A binder to this site on CopZ, a bacterial copper chaperone, had to cover a surface with little exposed hydrocarbon. A helix bearing lysines and a leucine runs into an acidic loop and a polar strand, presenting charges of both signs, hydroxyls and backbone groups, all costly to take out of water without a partner. All structures and binding outcomes described here were computed rather than measured.

Target sequence: MEKTFTVKGMTCMNCANHVKEALLKVDGVTSAKVDLEQKKATIEADSTVSDKALKDAVSDAGYKAKFGFFK

Starting antibody Fv: VH: EVQLVESGGGLIQPGGSLRLSCSASEFAGEGVQDTWVRQAPGKGLEWVSIIKQLSVTFYADSVKGRFSISRDDSRNTLYLQMNSLRAEDTAVYYCARSDIRRNGLPGGAAFDIWGQGTMVTVSS VL: QSALTQPPSASGSPGQSVTISCTGTRSDIGGGRFVSWYQQHPGKAPKLIISENSKRPSGVPARFSGSKSGNRASLTVSGLQTEDEADYYCSSRTDKPNHYVFGTGTKVTVL

The two are predicted to dock like this:
């Protein structure tokens, strides 16, 4: 499955790379793309990966993920 | 079709080091995960290590701290640096790839492309 | 990190069905993780035959099918043929992120 969500708090390419690395460490995530300008992350993952796992990984890296109601 | 070819196996004494190579016929794009899996003579398969995008790496407990996986995109080559080798590291070492474009399945939990293996023997 | 448990051997005559079990724990299969199956002929590399519990990659014959319930997965080879004589391994991720485990292996013999 593919999932796109907003990531707040990224200010430079190093921040975007930290978020990308954190997402790649989530069990079941196979690829990640992070767009610094649009503040969006897109991941490819199997169906076992939850929004909570993605949100927690981004939070542990020092940033904030927004899913669902925020578009 | 992607082909993987391992090399660098051989006979080494305990405590020695070897670097295995795995040449790929295609570039490792995004969503490609490469792994090493070993098989001791007459035994089953044992996962060794995996590398993802941005050189995000993970290791089996039995090799952590001794083995290092890496990937050189300019040469389409996966490596396994093996240090402090022990007799129990004796095995055929396979490289394998998970490529979503080939299997049509997201998640990359399955390795659909395998090399033919290279033999590492650790003996006095 | 214990290997997934498989019977050491299974056998059948041509045309029959053989089913191989793969039993894990809550630390792997029982934790809702996907199971993959690999076929390995003597002297050859493993070949993926089932992913995501029951999905067959392109080129894998329809006589191979997989299923999973709880901490147990099964591979069934129906319409057994002589070329199906091989070792079969299941595999899953574990509760350590991005760690993998294989089953103990099953030698299938075609009588």
């Amino acid at each position: 499955m593919e999932k796109t969500f907003t990531v707040k708090g990224m200010t430079c390419m190093n921040c975007a790379n930290h978020v990308k690395e954190a997402l790649l460490k989530v069990d079941g995530v196979t690829s990640a793309k992070v767009d610094l300008e649009q503040k969006k992350a897109t991941i490819e993952a199997d169906s076992t990966v939850s929004d909570k796992a993605l949100k927690d990984a981004v939070s542990d890296a020092g940033y904030k993920a927004k899913f669902g109601f925020f578009k | 079709e992607v082909q993987l070819v391992e090399s660098g196996g051989g006979l080494i004494q305990p405590g020695g080091s070897l670097r295995l190579s795995c040449s790929a016929s295609e570039f490792a794009g995004e969503g490609v995960q490469d792994t090493w899996v070993r098989q001791a003579p007459g035994k089953g398969l044992e996962w060794v290590s995996i590398i993802k995008q941005l050189s995000v790496t993970f290791y089996a407990d039995s090799v952590k701290g001794r083995f290092s996986i890496s990937r050189d995109d300019s040469r389409n080559t996966l490596y396994l640096q093996m240090n402090s080798l022990r007799a129990e590291d004796t095995a055929v070492y396979y490289c394998a790839r998970s490529d979503i474009r080939r299997n049509g399945l997201p998640g990359g939990a399955a390795f659909d492309i395998w090399g033919q293996g290279t033999m590492v023997t650790v003996s006095s | 990190q214990s290997a997934l448990t498989q019977p050491p051997s299974a056998s059948g005559s041509p045309g029959q069905s053989v089913t191989i079990s793969c039993t894990g724990t809550r630390s792997d299969i029982g934790g809702g993780r996907f199971v993959s199956w690999y076929q390995q002929h003597p002297g050859k590399a493993p070949k993926l035959i089932i992913s995501e519990n029951s999905k067959r990659p392109s080129g894998v014959p329809a006589r191979f099918s997989g299923s999973k319930s709880g901490n147990r997965a099964s591979l069934t080879v129906s319409g057994l043929q002589t070329e199906d004589e091989a070792d079969y391994y299941c595999s899953s991720r574990t509760d350590k992120p991005n760690h993998y485990v294989f089953g103990t292996g099953t030698k299938v013999t075609v009588l």

The prefixes H: and L: mark the binder's heavy and light chains, target residues have no prefix, and numbering is sequential along each chain. In the starting model, CDR-H2 lay against Lys20, Leu24 and Lys25 of the helix. H:Lys52 hydrogen-bonded to the backbone of Leu24 and Val29, and H:Gln53 to that of Ala32. CDR-H1 reached Thr30 and Lys33 on the strand, while the light chain faced the loops bearing Asp27 and Asp46.

Round 1 changed L:Arg93 to Leu in CDR-L3 and gave a predicted loss. The arginine had formed salt bridges with Asp27 and Asp46 and a hydrogen bond to Thr48, whereas the variant could not be placed reliably on the target. Leucine offers neither charge nor side-chain donors, so it probably left the two carboxylates uncompensated.

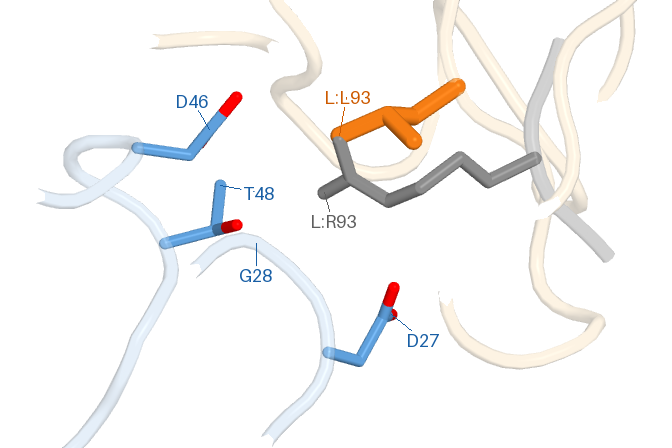
L:Arg93 to Leu, with the old side chain in gray, the new one in orange, and target residues Asp27, Gly28, Asp46 and Thr48 in blue. In every panel, a dashed line is a polar contact in that particular model; some don't hold up in repeat predictions, and the text doesn't count them.

In round 2, H:Gly31 to Ala in CDR-H1 lowered predicted affinity. The glycine had only grazed Thr30 and Ser31, and with alanine the binding geometry became uncertain. Such marginal contacts did not explain the loss.

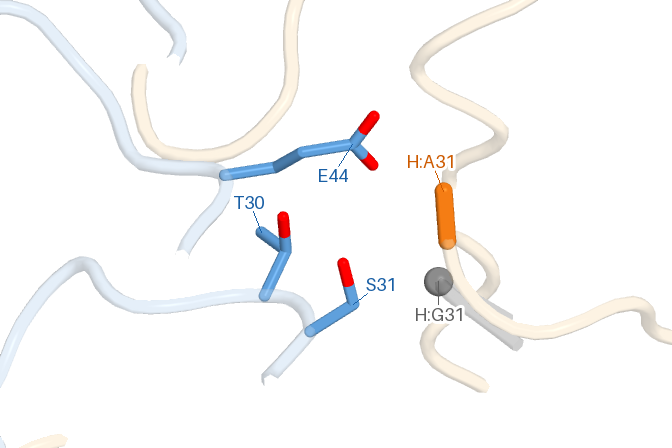
H:Gly31 to Ala, beside Thr30, Ser31 and Glu44.

Round 3 combined H:Gly31 to Glu, H:Gln53 to Arg, H:Leu54 to Ile and L:Pro97 to Ala, for a predicted loss. No dependable complex emerged. H:Gln53 and H:Leu54 had rested against Lys20 and Leu24, while L:Pro97 in CDR-L3 had only brushed Lys25 and Asp27. Arginine may have disturbed the bond to Ala32 or been repelled by Lys20, but no replacement was isolated.

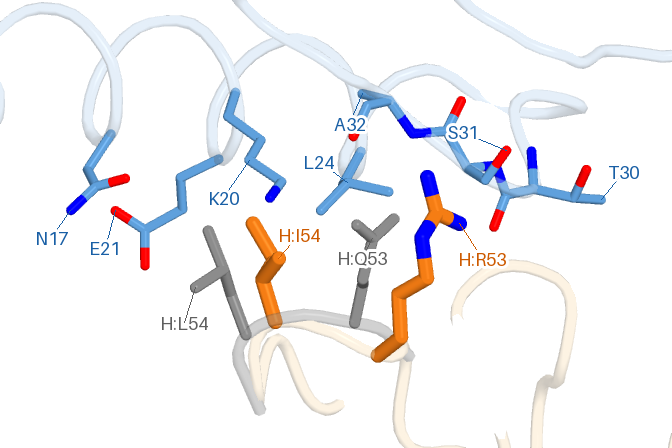
H:Gln53 to Arg and H:Leu54 to Ile, superposed on the earlier design's pose near Lys20, Leu24 and Ala32.

Round 4 introduced H:Gly107 to Asp, H:Gly108 to Met and H:Ala109 to Lys in CDR-H3, with L:Arg33 to Lys in CDR-L1. Predicted affinity was essentially unchanged, and the set was not kept. Where contacts had been faint, the methionine settled against Gly28 and Thr30 and L:Lys33 formed a salt bridge with Asp27; H:Lys109 found no lasting partner. The new aspartate sat near the like charge of Asp46, which may have offset the added contacts.

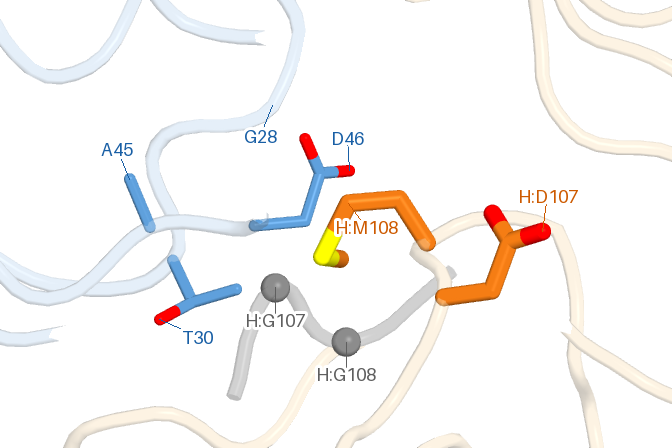
H:Gly108 to Met and H:Gly107 to Asp, with Gly28, Thr30, Ala45 and Asp46.

In round 5, H:Pro106 to Gln, H:Gly108 to Lys, L:Phe34 to Val and L:Thr94 to Gln together produced a predicted loss. Only L:Phe34, in CDR-L1, had made substantial contact, lying against Asp46. The smaller valine might have left a gap there, but the variant's placement was too uncertain to separate this from the CDR-H3 and CDR-L3 changes.

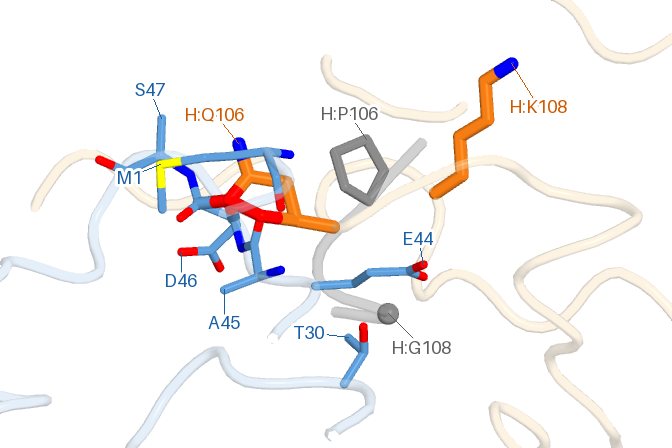
H:Pro106 to Gln and H:Gly108 to Lys, near Met1, Thr30, Glu44 and Asp46.

With L:Arg93 to Gln in round 6, predicted affinity was lower, and the complex was poorly defined. Glutamine can donate hydrogen bonds but is shorter than arginine and neutral. Taken with the leucine result, this suggested that spanning Asp27 and Asp46 required charge and reach as well as polarity.

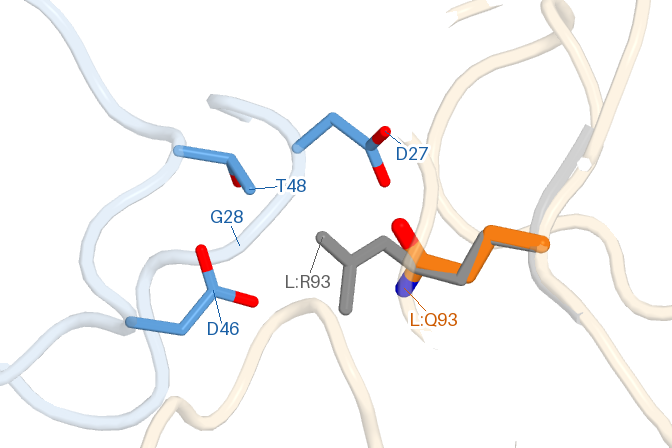
L:Arg93 to Gln, overlaid on the earlier design's pose with Asp27, Gly28, Asp46 and Thr48.

Round 7 tested H:Val56 to Gln in CDR-H2, and the result was a predicted loss. Valine had lain against Leu24, and the variant adopted no convincing binding mode. A longer, flexible amide was probably a poor cover for this small hydrophobic patch. The starting design remained the running best.

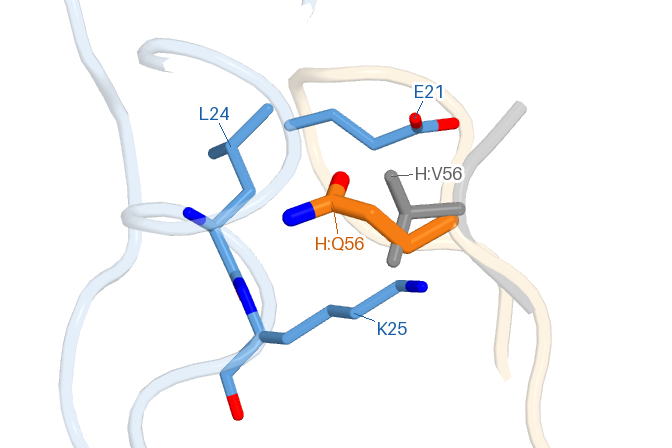
H:Val56 to Gln, placed on the earlier design's pose beside Glu21, Leu24 and Lys25.

Round 8 changed L:Phe34 to His and gave a predicted gain, which established a new running best. Phenylalanine had simply leaned on Asp46, whereas histidine hydrogen-bonded to Ser47. The imidazole kept a flat ring while adding polar nitrogens, which plausibly suited a loop of carboxylate and hydroxyl groups.

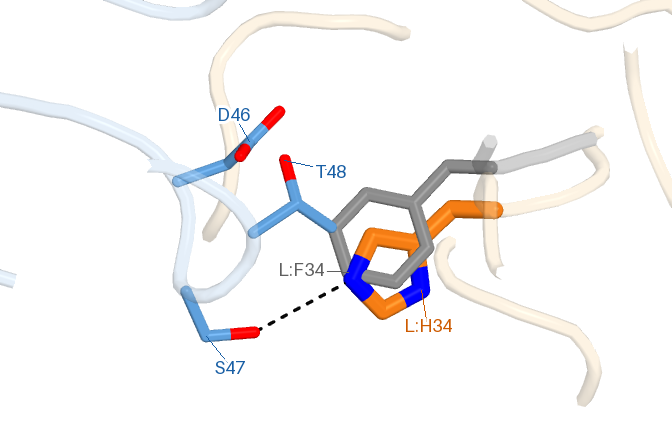
L:Phe34 to His, with Asp46, Ser47 and Thr48.

In round 9, H:Gly31 to Pro brought a large predicted gain and was carried forward. The proline itself made no persistent target contact, but H:Val32 and H:Gln53 now pressed against Ser31, and L:Arg93 against Gly28. Proline restricts backbone rotation and may have held CDR-H1 in a shape that seated the whole Fv better. Alanine, which adds bulk without the ring constraint, would not be expected to do the same.

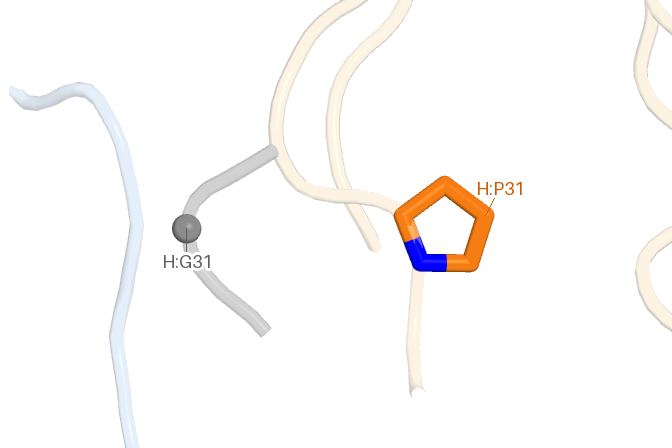
H:Gly31 to Pro, with the old binder superposed on the new pose and no target residue near enough to draw.

Round 10 combined H:Leu54 to Pro, H:Val56 to Phe, H:Phe58 to Asn and L:Asn98 to Gly. Predicted affinity was much lower, with no credible bound arrangement. The leucine and valine had covered Leu24, and H:Phe58 had skimmed Lys25. L:Asn98 in CDR-L3 had hydrogen-bonded to the backbone of Lys25 and Gly28 and, through its own backbone, to Asp27. Both helix packing and loop recognition were probably disrupted, in unknown proportions.

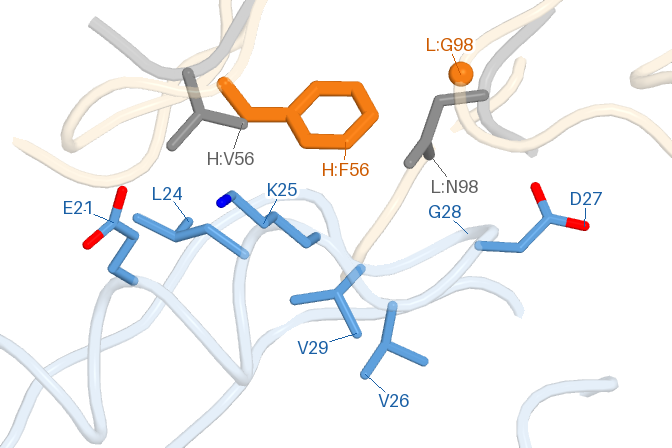
L:Asn98 to Gly and H:Val56 to Phe, overlaid on the earlier design's pose near Leu24, Lys25, Asp27 and Gly28.

Pairing H:Lys52 to Arg with L:Arg93 to Trp in round 11 caused a large predicted loss. The model no longer settled on a clear orientation. The compact ammonium of H:Lys52 had bonded to the backbone of Leu24 and Val29, where a broader guanidinium might not fit. Tryptophan also removed the charge between Asp27 and Asp46, so the cost of replacing the lysine could not be judged separately.

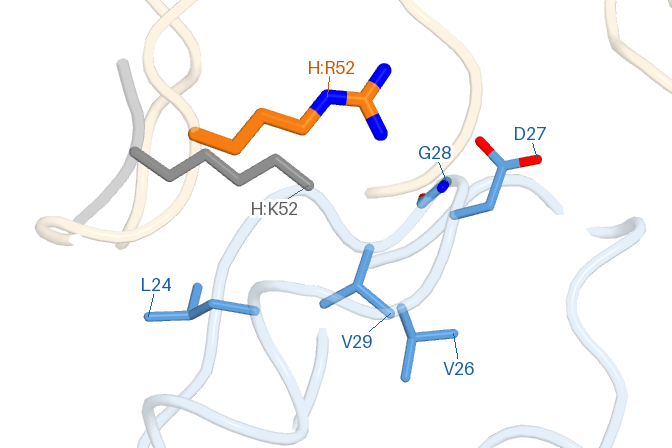
H:Lys52 to Arg, superposed on the earlier design's pose with Leu24, Asp27 and Val29.

Round 12 tested L:His34 to Tyr, and predicted affinity was far lower. In the running best, histidine had hydrogen-bonded to Asp46 and Ser47 and lain against Asp46 and Thr48. Tyrosine retained only the packing against Asp46, and H:Val32 lost its contact with Ser31. The larger ring, with its hydroxyl at the far end, apparently could not reproduce the imidazole's bonding geometry.

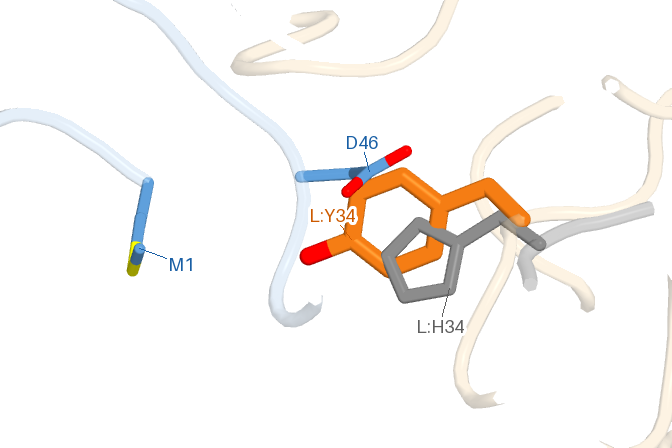
L:His34 to Tyr near Met1 and Asp46, with the old binder overlaid on the new pose.

In round 13, H:Glu30 to Asp, H:Val32 to Ile, H:Pro106 to Leu and H:Gly107 to Pro gave a large predicted loss. Isoleucine lost the valine's contacts with Thr30 and Ser31, the new proline met Glu44, and neither the aspartate nor the leucine engaged the target consistently. Weaker strand contact or a distorted CDR-H3 could have been responsible.

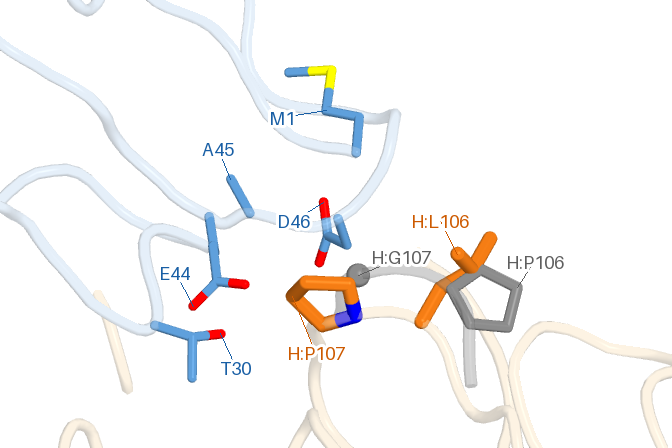
H:Gly107 to Pro and H:Pro106 to Leu, with Met1, Thr30, Glu44 and Asp46.

H:Gly29 to Ser, in round 14, left predicted affinity about the same and was not retained. Neither residue at this CDR-H1 position held a contact with the target, consistent with the neutral result.

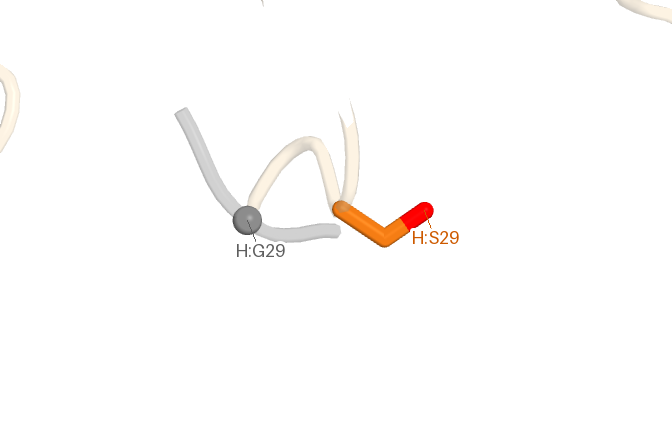
H:Gly29 to Ser, with no target residue close enough to show.

Round 15 paired H:Val32 to Thr with H:Arg101 to Lys; predicted affinity was higher, and both entered the running best. Threonine kept the contact with Ser31, though not Thr30. In CDR-H3, the arginine had been close to the like charge of Lys33, whereas the lysine lightly touched Glu44. Relief of repulsion and a more polar neighbor for Ser31 were both possible explanations. The predicted gain came despite L:His34 losing its bond to Ser47.

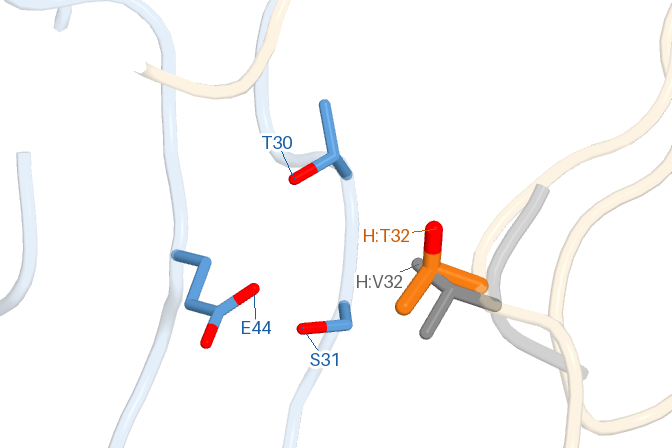
H:Val32 to Thr, beside Thr30, Ser31 and Glu44.

Round 16 combined H:Gly29 to Ser, H:Phe58 to Trp, H:Ile100 to Gly and L:Asn53 to Asp, for a predicted gain, and all were kept. Tryptophan lay against Lys25, which phenylalanine had scarcely reached, while the serine and aspartate made no stable contact. Packing between H:Ile100 and Glu44 disappeared, as did that between H:Gln53 and Lys20, and L:Glu52 in CDR-L2 approached the like charge of Asp46. A broad indole covering the lysine's methylene chain may have outweighed these costs, although it was never tested alone.

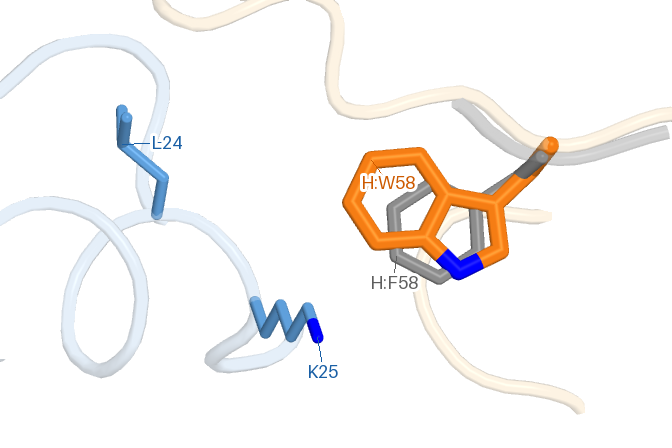
H:Phe58 to Trp, with Leu24 and Lys25.

The round 16 design was the best overall, with a confidently modelled interface and much higher predicted affinity than the start. It carried H:Ser29, H:Pro31, H:Thr32, H:Trp58, H:Gly100, H:Lys101, L:His34 and L:Asp53.

Final sequence: VH: EVQLVESGGGLIQPGGSLRLSCSASEFASEPTQDTWVRQAPGKGLEWVSIIKQLSVTWYADSVKGRFSISRDDSRNTLYLQMNSLRAEDTAVYYCARSDGKRNGLPGGAAFDIWGQGTMVTVSS VL: QSALTQPPSASGSPGQSVTISCTGTRSDIGGGRHVSWYQQHPGKAPKLIISEDSKRPSGVPARFSGSKSGNRASLTVSGLQTEDEADYYCSSRTDKPNHYVFGTGTKVTVL

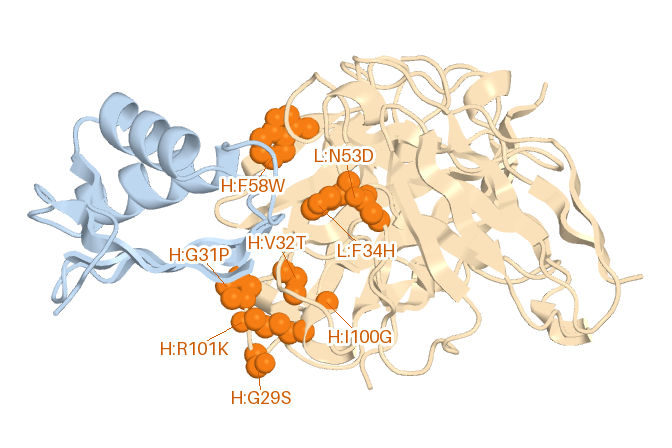
The final complex, with the target in pale blue, the binder in pale orange, and side chains that differ from the start as orange spheres.

At the acidic loops, the predictions favored a long cation, L:Arg93, bridging Asp27 and Asp46, beside a compact polar ring, L:His34, bonded to Asp46. On the helix they favored nonpolar cover, with H:Leu54 and H:Val56 on Leu24 and, less certainly, H:Trp58 on Lys25. H:Lys52, H:Gln53 and L:Asn98 supplied hydrogen bonds to exposed target backbone, although they were only ever replaced in combinations. Beside the strand, the preferred residue was the conformationally restricted H:Pro31, which rested on Ser31 in the final model. Complementary charges completed that interface, H:Glu30 pairing with Lys33 and H:Lys101 with Glu2 and Glu44.

The predictions disfavored neutral residues in place of L:Arg93, tyrosine at L:34, glutamine at H:56 and alanine at H:31, as well as combined replacements that disturbed the CDR-H2 contacts with the helix and neighboring backbone.